Replacements in a minibinder against NAD synthetase

The target is NAD synthetase from Acetobacteraceae.

Target sequence: MDTWILPLGITEQDVLKYQGFTYLITNLITGKKYIGKKVTHFTRKKKVKGKVKRIKYESDWRTYTGSCAELNDDIQTFGASNFRKEILKLHTSKSAMNYHEIEIQIKNNVLRATDSAGNYEFYNRNILRRYFRNNIGK

Starting binder sequence: QTVKEVTRGLIQDLHYNPKESAKDVRKFRRDLERDLKKEGKSLTPEQEEFFQDLLTVAHEEDLALAAQ

Computed backbone of the complex, before any changes:
């Protein structure tokens, strides 16, 4: 099963009441993890008879597996049933979601944390699209 | 590891791509304060400590880069 594990007492319908969530994805074979965030809705502009309208619609959060190429490659290799997807916290604002994401990414040292074999513990390659793993030591 | 220790490592490692780090941290804090205020809330003590740690390290990095 590749559905989200929800916080206690929370239904999928309840998730839609929030602006987004912070999450943890775990490869159950390797133990490698990914920490991210996801909005529950998108907004798009739609042209109807020459008028531009802003349409809010449910995002792809139900099936979302993150934007990290390595993580998605591993999902295809190991199979989605070997990954645990957990919603860690639901947020009423994007700023609260952004705070929580960076807080847990920093506290877990996602860019540098390695296991005893020296393998990275996290798929995360950047924090805030600003602090990049590839730039460490540049 | 503490927020301060991890943040110091990240900022020191990335100093060759200098941006006004303290300025970005202050903006991040203001954005959260604004949204909390809309809900009648303020930063928690834990959030205040997080931002103080992050800002301290960002200021030290900005000063170190300016001294090069």
């Amino acid at each position: 099963m590749d559905t989200w594990i929800l916080p206690l007492g929370i239904t999928e319908q309840d998730v839609l009441k929030y602006q987004g969530f912070t999450y943890l994805i775990t490869n159950l074979i390797t133990g490698k993890k990914y920490i991210g965030k996801k909005v529950t809705h998108f907004t798009r502009k739609k042209k109807v008879k020459g008028k531009v309208k802003r349409i809010k619609y449910e995002s792809d959060w139900r099936t979302y597996t993150g934007s990290c190429a390595e993580l998605n490659d591993d999902i295809q290799t190991f199979g989605a049933s070997n990954f645990r997807k957990e919603i860690l916290k639901l947020h009423t604002s994007k700023s609260a979601m952004n705070y929580h994401e960076i807080e847990i990414q920093i506290k877990n040292n996602v860019l540098r944390a390695t296991d005893s074999a020296g393998n990275y513990e996290f798929y995360n390659r950047n924090i805030l699209r600003r602090y990049f793993r590839n730039n460490i030591g540049k | 590891q503490t927020v301060k220790e991890v943040t110091r490592g990240l900022i020191q490692d990335l100093h060759y791509n200098p941006k006004e780090s303290a300025k970005d941290v202050r903006k991040f804090r203001r954005d959260l304060e604004r949204d909390l205020k809309k809900e009648g809330k303020s930063l928690t003590p834990e959030q205040e400590e997080f931002f103080q740690d992050l800002l301290t390290v960002a200021h030290e990095e900005d000063l170190a880069l300016a001294a090069q």

All structures and binding outcomes here are computational predictions, and none comes from an assay.

1. If the binder takes on serine in place of Leu32, its predicted engagement with the target is about the same. Leu32, in helix 2, rests against the target's Ser95, Ala96 and Tyr99, whereas the small, polar serine finds no lasting partner. The binder's Asp35 and Glu39 also lose their hydrogen bonds, suggesting that this patch contributes little. The starting design remains the incumbent.

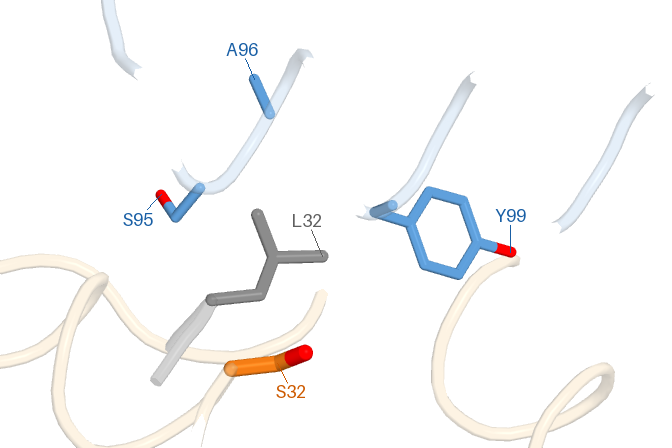
Serine (orange) in place of Leu32 (gray), with the target's Ser95, Ala96 and Tyr99 in blue. Only one of the repeated predictions is pictured each time, with dashes for its possible hydrogen bonds; the text goes by what most predictions agree on, which may be fewer bonds.

2. Introducing isoleucine in place of Gln47 greatly lowers predicted affinity. Gln47, in helix 3, lies against the target's Tyr99. The variant cannot be placed reliably on the target, so it is only an inference that a branched, nonpolar side chain fits poorly here. The incumbent stays.

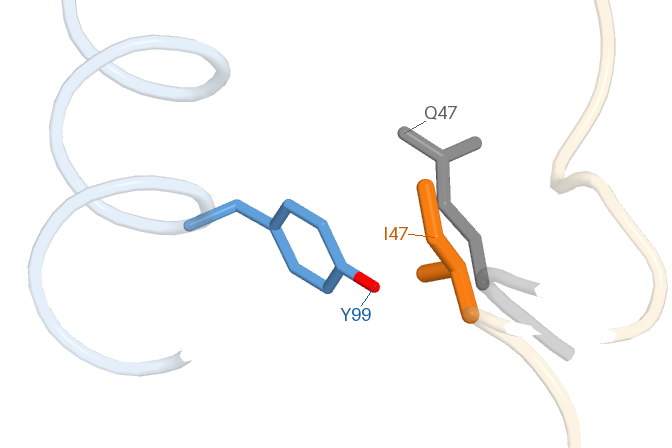
Isoleucine in place of Gln47, overlaid on the incumbent's pose beside the target's Tyr99.

3. With isoleucine in place of Tyr16, modelled binding is far better. The tyrosine, in a binder loop, has no stable contact, while isoleucine packs against the target's Tyr131. A compact hydrophobic side chain probably sits more easily against that ring. This design becomes the incumbent.

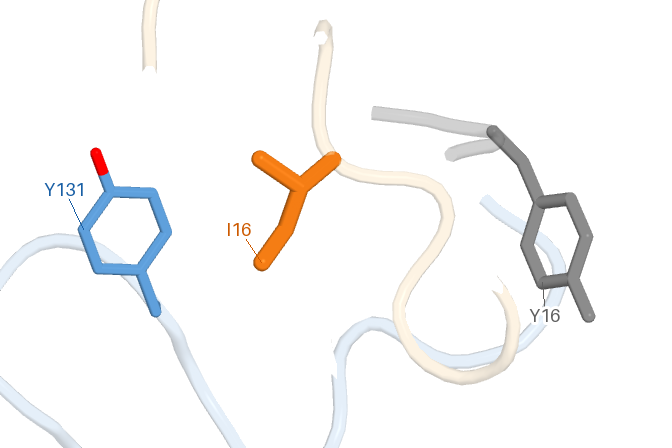
Isoleucine in place of Tyr16 near the target's Tyr131, with the old binder overlaid on the new pose.

4. Asparagine in place of Val6, glycine in place of Asp13 and phenylalanine in place of Ser21 together appear beneficial to predicted binding. In helix 1, Asn6 keeps valine's packing and adds hydrogen bonds to the backbone of the target's Ile106 and Lys107. Gly13 gives up a salt bridge to the target's Arg112, which now bonds to the binder's Gly9 backbone. In helix 2, Phe21 lies against the target's Tyr131, which serine only grazes. No single replacement can be credited, and all three pass into the new incumbent.

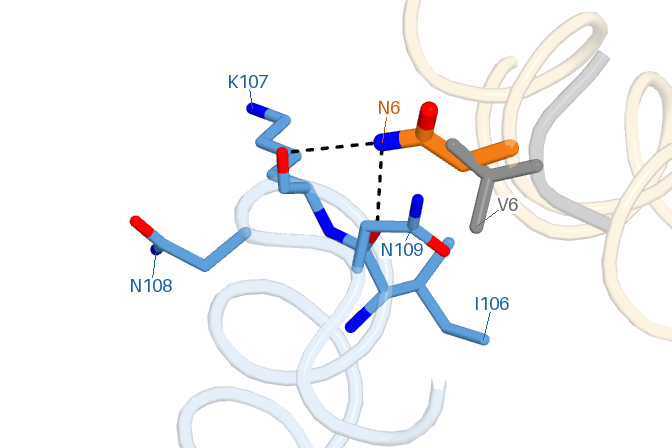
Asparagine in place of Val6, with the target's Ile106 through Asn109.

5. With phenylalanine in place of Asn6, valine in place of His15 and valine in place of Phe21, the binder is predicted to bind less tightly. Phe6 loses the backbone hydrogen bonds and the packing against the target's Ile106. Val21 still meets the target's Tyr131, and binder position 15 stays unengaged. The losses at position 6 are a plausible cause, though not an isolated one. The incumbent stays.

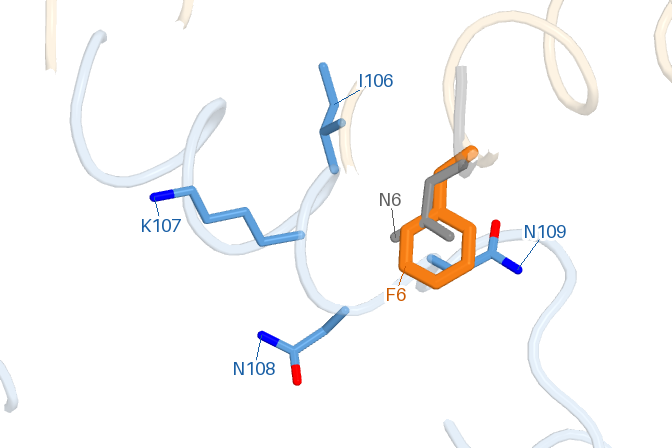
Phenylalanine in place of Asn6, with the target's Ile106 through Asn109.

6. If the binder takes on methionine in place of Phe50, its engagement is expected to be preserved. From helix 3, methionine reaches the target's Tyr99, Glu103 and Ile106 as the ring does, missing only Ile102. An aromatic side chain seems unnecessary here. The incumbent is unchanged.

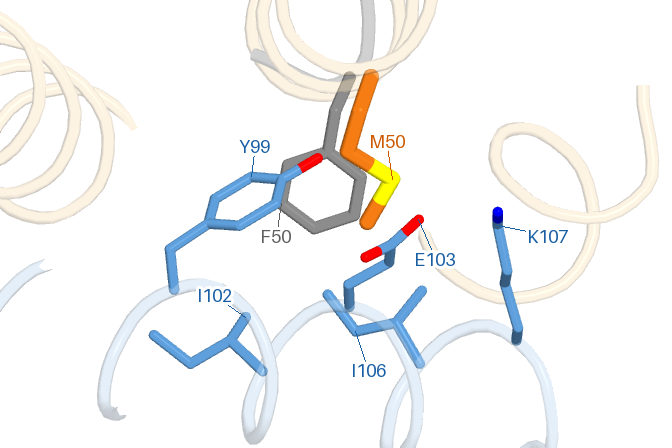
Methionine in place of Phe50, with the target's Tyr99, Ile102, Glu103 and Ile106.

7. Introducing tyrosine in place of Asn6, arginine in place of Leu14 and leucine in place of Glu39 lowers computed affinity. Leu14, in helix 1, packs against the target's Arg112 and Ile136. Arginine bonds to the target's Leu111 backbone but brings positive charge near its Arg112 and Arg133. Tyr6 loses the same contacts as Phe6, the binder's Gly9 hydrogen bond disappears, and Leu39 gives up only a glancing contact. Charge repulsion and bulk at position 6 may both contribute. The incumbent stays.

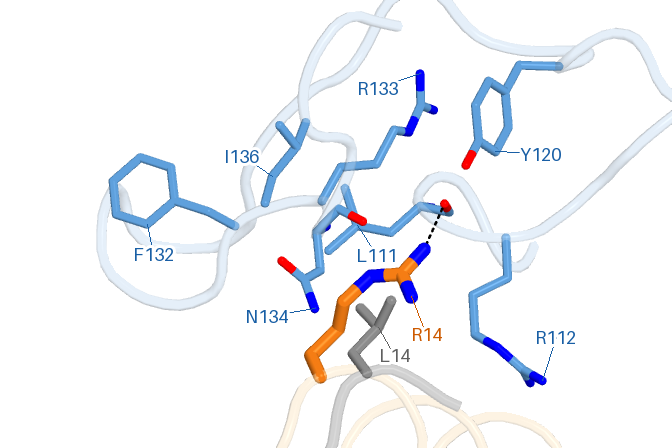
Arginine in place of Leu14, with the target's Leu111, Arg112, Arg133 and Ile136.

8. With glutamate in place of Gly13, lysine in place of His15 and glutamate in place of Ser42, modelled binding is essentially unaffected. Glu13 forms a salt bridge with the target's Arg112 while the binder's Gly9 loses its bond to that residue, perhaps an even trade. Binder loop positions 15 and 42 make no lasting contact before or after. None of these replacements is kept.

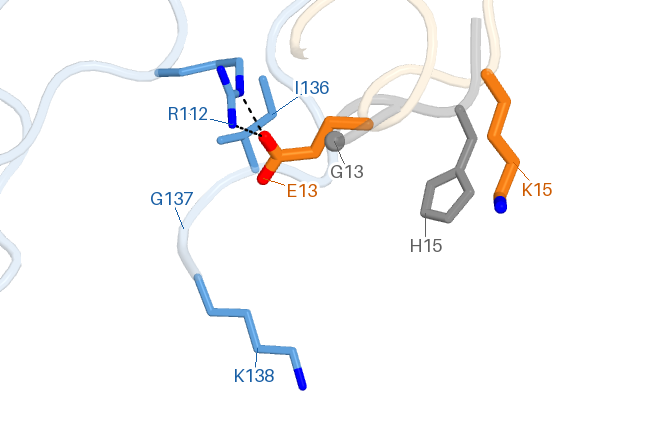
Glutamate in place of Gly13 and lysine in place of His15, with the target's Arg112 and Ile136 through Lys138.

9. Leucine in place of Phe28 appears beneficial to predicted binding. This helix 2 position keeps its contacts with the target's Asn98 and Ile102 but gives up Tyr99 and Leu128. Elsewhere, the binder's Leu10 reaches the target's Ile127, and the binder's Glu20 and Phe21 gain backbone hydrogen bonds to the target's Tyr131. The smaller side chain may let the binder settle more closely. This design becomes the incumbent.

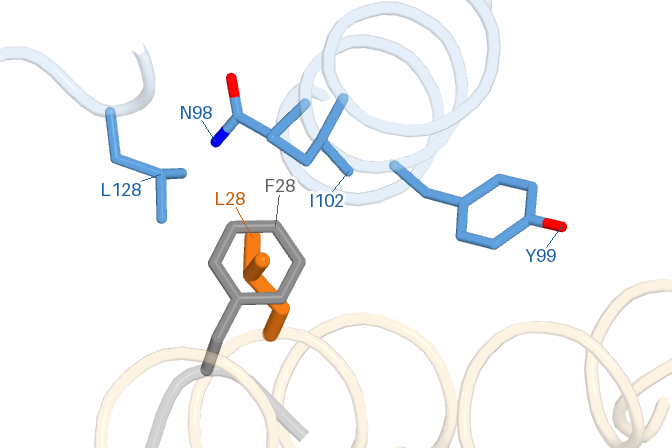
Leucine in place of Phe28, with the target's Asn98, Tyr99, Ile102 and Leu128.

10. With asparagine in place of Phe50, the binder is predicted to bind about as tightly. Broad packing along the target's helix gives way to a hydrogen bond with its Tyr99. The binder's Leu54 now meets the target's Ile106, which may help compensate. The incumbent keeps Phe50.

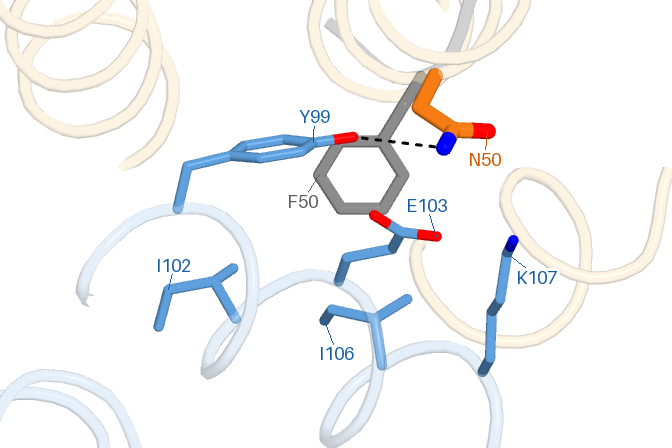
Asparagine in place of Phe50, with the target's Tyr99, Ile102, Glu103 and Ile106.

11. If the binder takes on glycine in place of His15, its engagement is expected to be preserved. Neither residue holds a contact with the target, so this loop side chain seems dispensable. The incumbent stays.

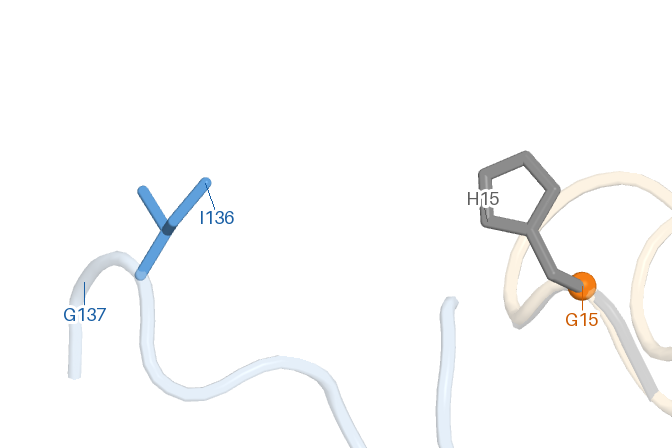
Glycine in place of His15, with the target's Ile136 and Gly137.

12. Introducing leucine in place of Asn6 keeps predicted affinity about level. Leucine's side chain cannot form hydrogen bonds, but it packs against the target's Ile106, Lys107 and Asn109. Asparagine's bonds therefore look replaceable, and contact with Ile106, which both aromatic replacements lose, may matter more. The incumbent keeps Asn6.

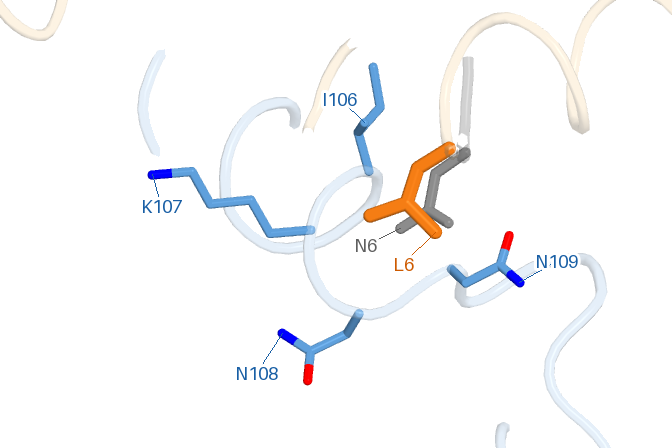
Leucine in place of Asn6, with the target's Ile106 through Asn109.

13. With tryptophan in place of Asn17, leucine in place of Asp31 and threonine in place of Glu39, computed binding is largely unaffected. Binder loop position 17 remains unengaged. In helix 2, position 31 bonds to the target's Ser95 through its backbone, which leucine can also do. Thr39 loses a hydrogen bond to the target's Thr92 at no apparent cost. The incumbent stays.

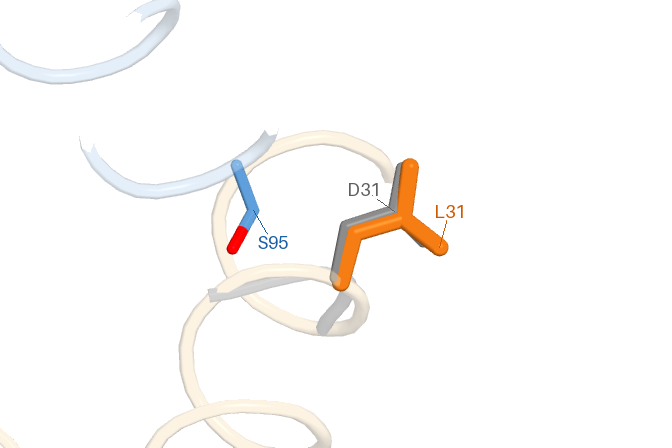
Leucine in place of Asp31, with the target's Ser95.

14. Methionine in place of Leu14 appears inconsequential for predicted binding. In the incumbent, leucine touches the target's Arg112 and Phe132, while methionine touches Leu111, Arg112 and Arg133. Either uncharged side chain seems able to lie along the nonpolar parts of this basic loop. Leu14 is retained.

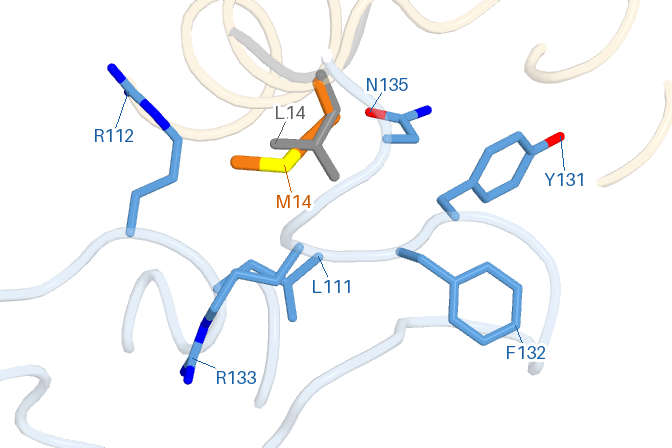
Methionine in place of Leu14, with the target's Leu111, Arg112, Phe132 and Arg133.

15. With aspartate in place of Gly13, isoleucine in place of Leu28 and glutamate in place of Leu63, the binder is predicted to bind about as tightly. Asp13 forms a salt bridge with the target's Arg112, and the binder's Gly9 bond is again lost. Ile28 shifts from the target's Asn98 and Ile102 to its Tyr99 and Leu128, suggesting some latitude for aliphatic side chains. Position 63, in helix 3, has no lasting contact either way. The incumbent stays.

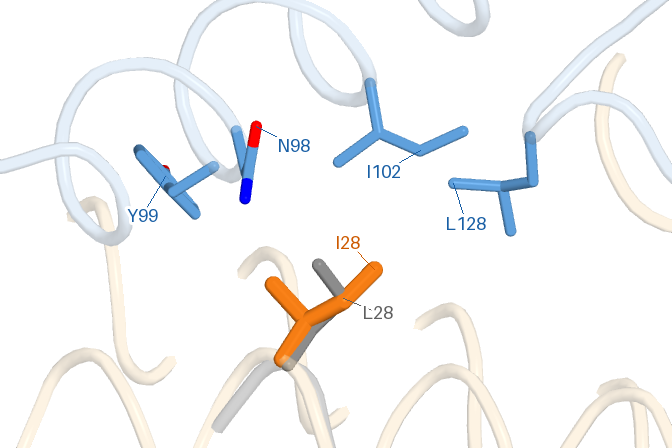
Isoleucine in place of Leu28, with the target's Asn98, Tyr99, Ile102 and Leu128.

16. If the binder takes on valine in place of Glu46, its engagement is expected to be preserved. Glu46, in helix 3, only brushes the target's Tyr99, and valine brushes Tyr99 and Glu103. These contacts are probably too slight to matter. The replacement is not kept.

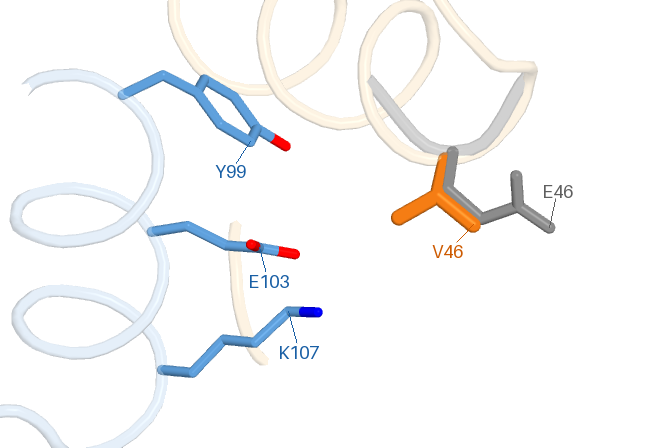
Valine in place of Glu46, with the target's Tyr99, Glu103 and Lys107.

The best overall is design 9, which is predicted to bind far better than the start and has a confidently modelled interface. It carries Asn6, Gly13, Ile16, Phe21 and Leu28.

Final binder sequence: QTVKENTRGLIQGLHINPKEFAKDVRKLRRDLERDLKKEGKSLTPEQEEFFQDLLTVAHEEDLALAAQ

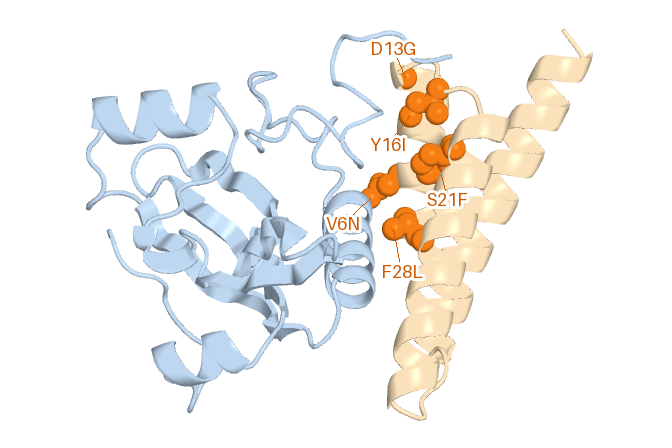
The final complex, with the target pale blue, the binder pale orange and the side chains that differ from the start as orange spheres.

Against this target, the predictions favor a binder that gathers around the target's Tyr131. The clearest gains come from isoleucine at binder position 16, against that ring, and leucine rather than phenylalanine at 28, against the target's Asn98 and Ile102. They also favor keeping the binder's Gln47 beside the target's Tyr99. Binder position 6 suits asparagine or leucine, 14 suits leucine or methionine, and 13 accepts glycine or an acidic residue near the target's Arg112. The binder's Phe21 adds packing, though its own contribution is not isolated.

Binder positions 15, 32, 46 and 50 tolerate the replacements tried, even where packing is lost. The predictions argue most strongly against isoleucine at 47. Aromatic rings at 6 and positive charge at 14 also look worth avoiding, though that evidence comes only from combined replacements.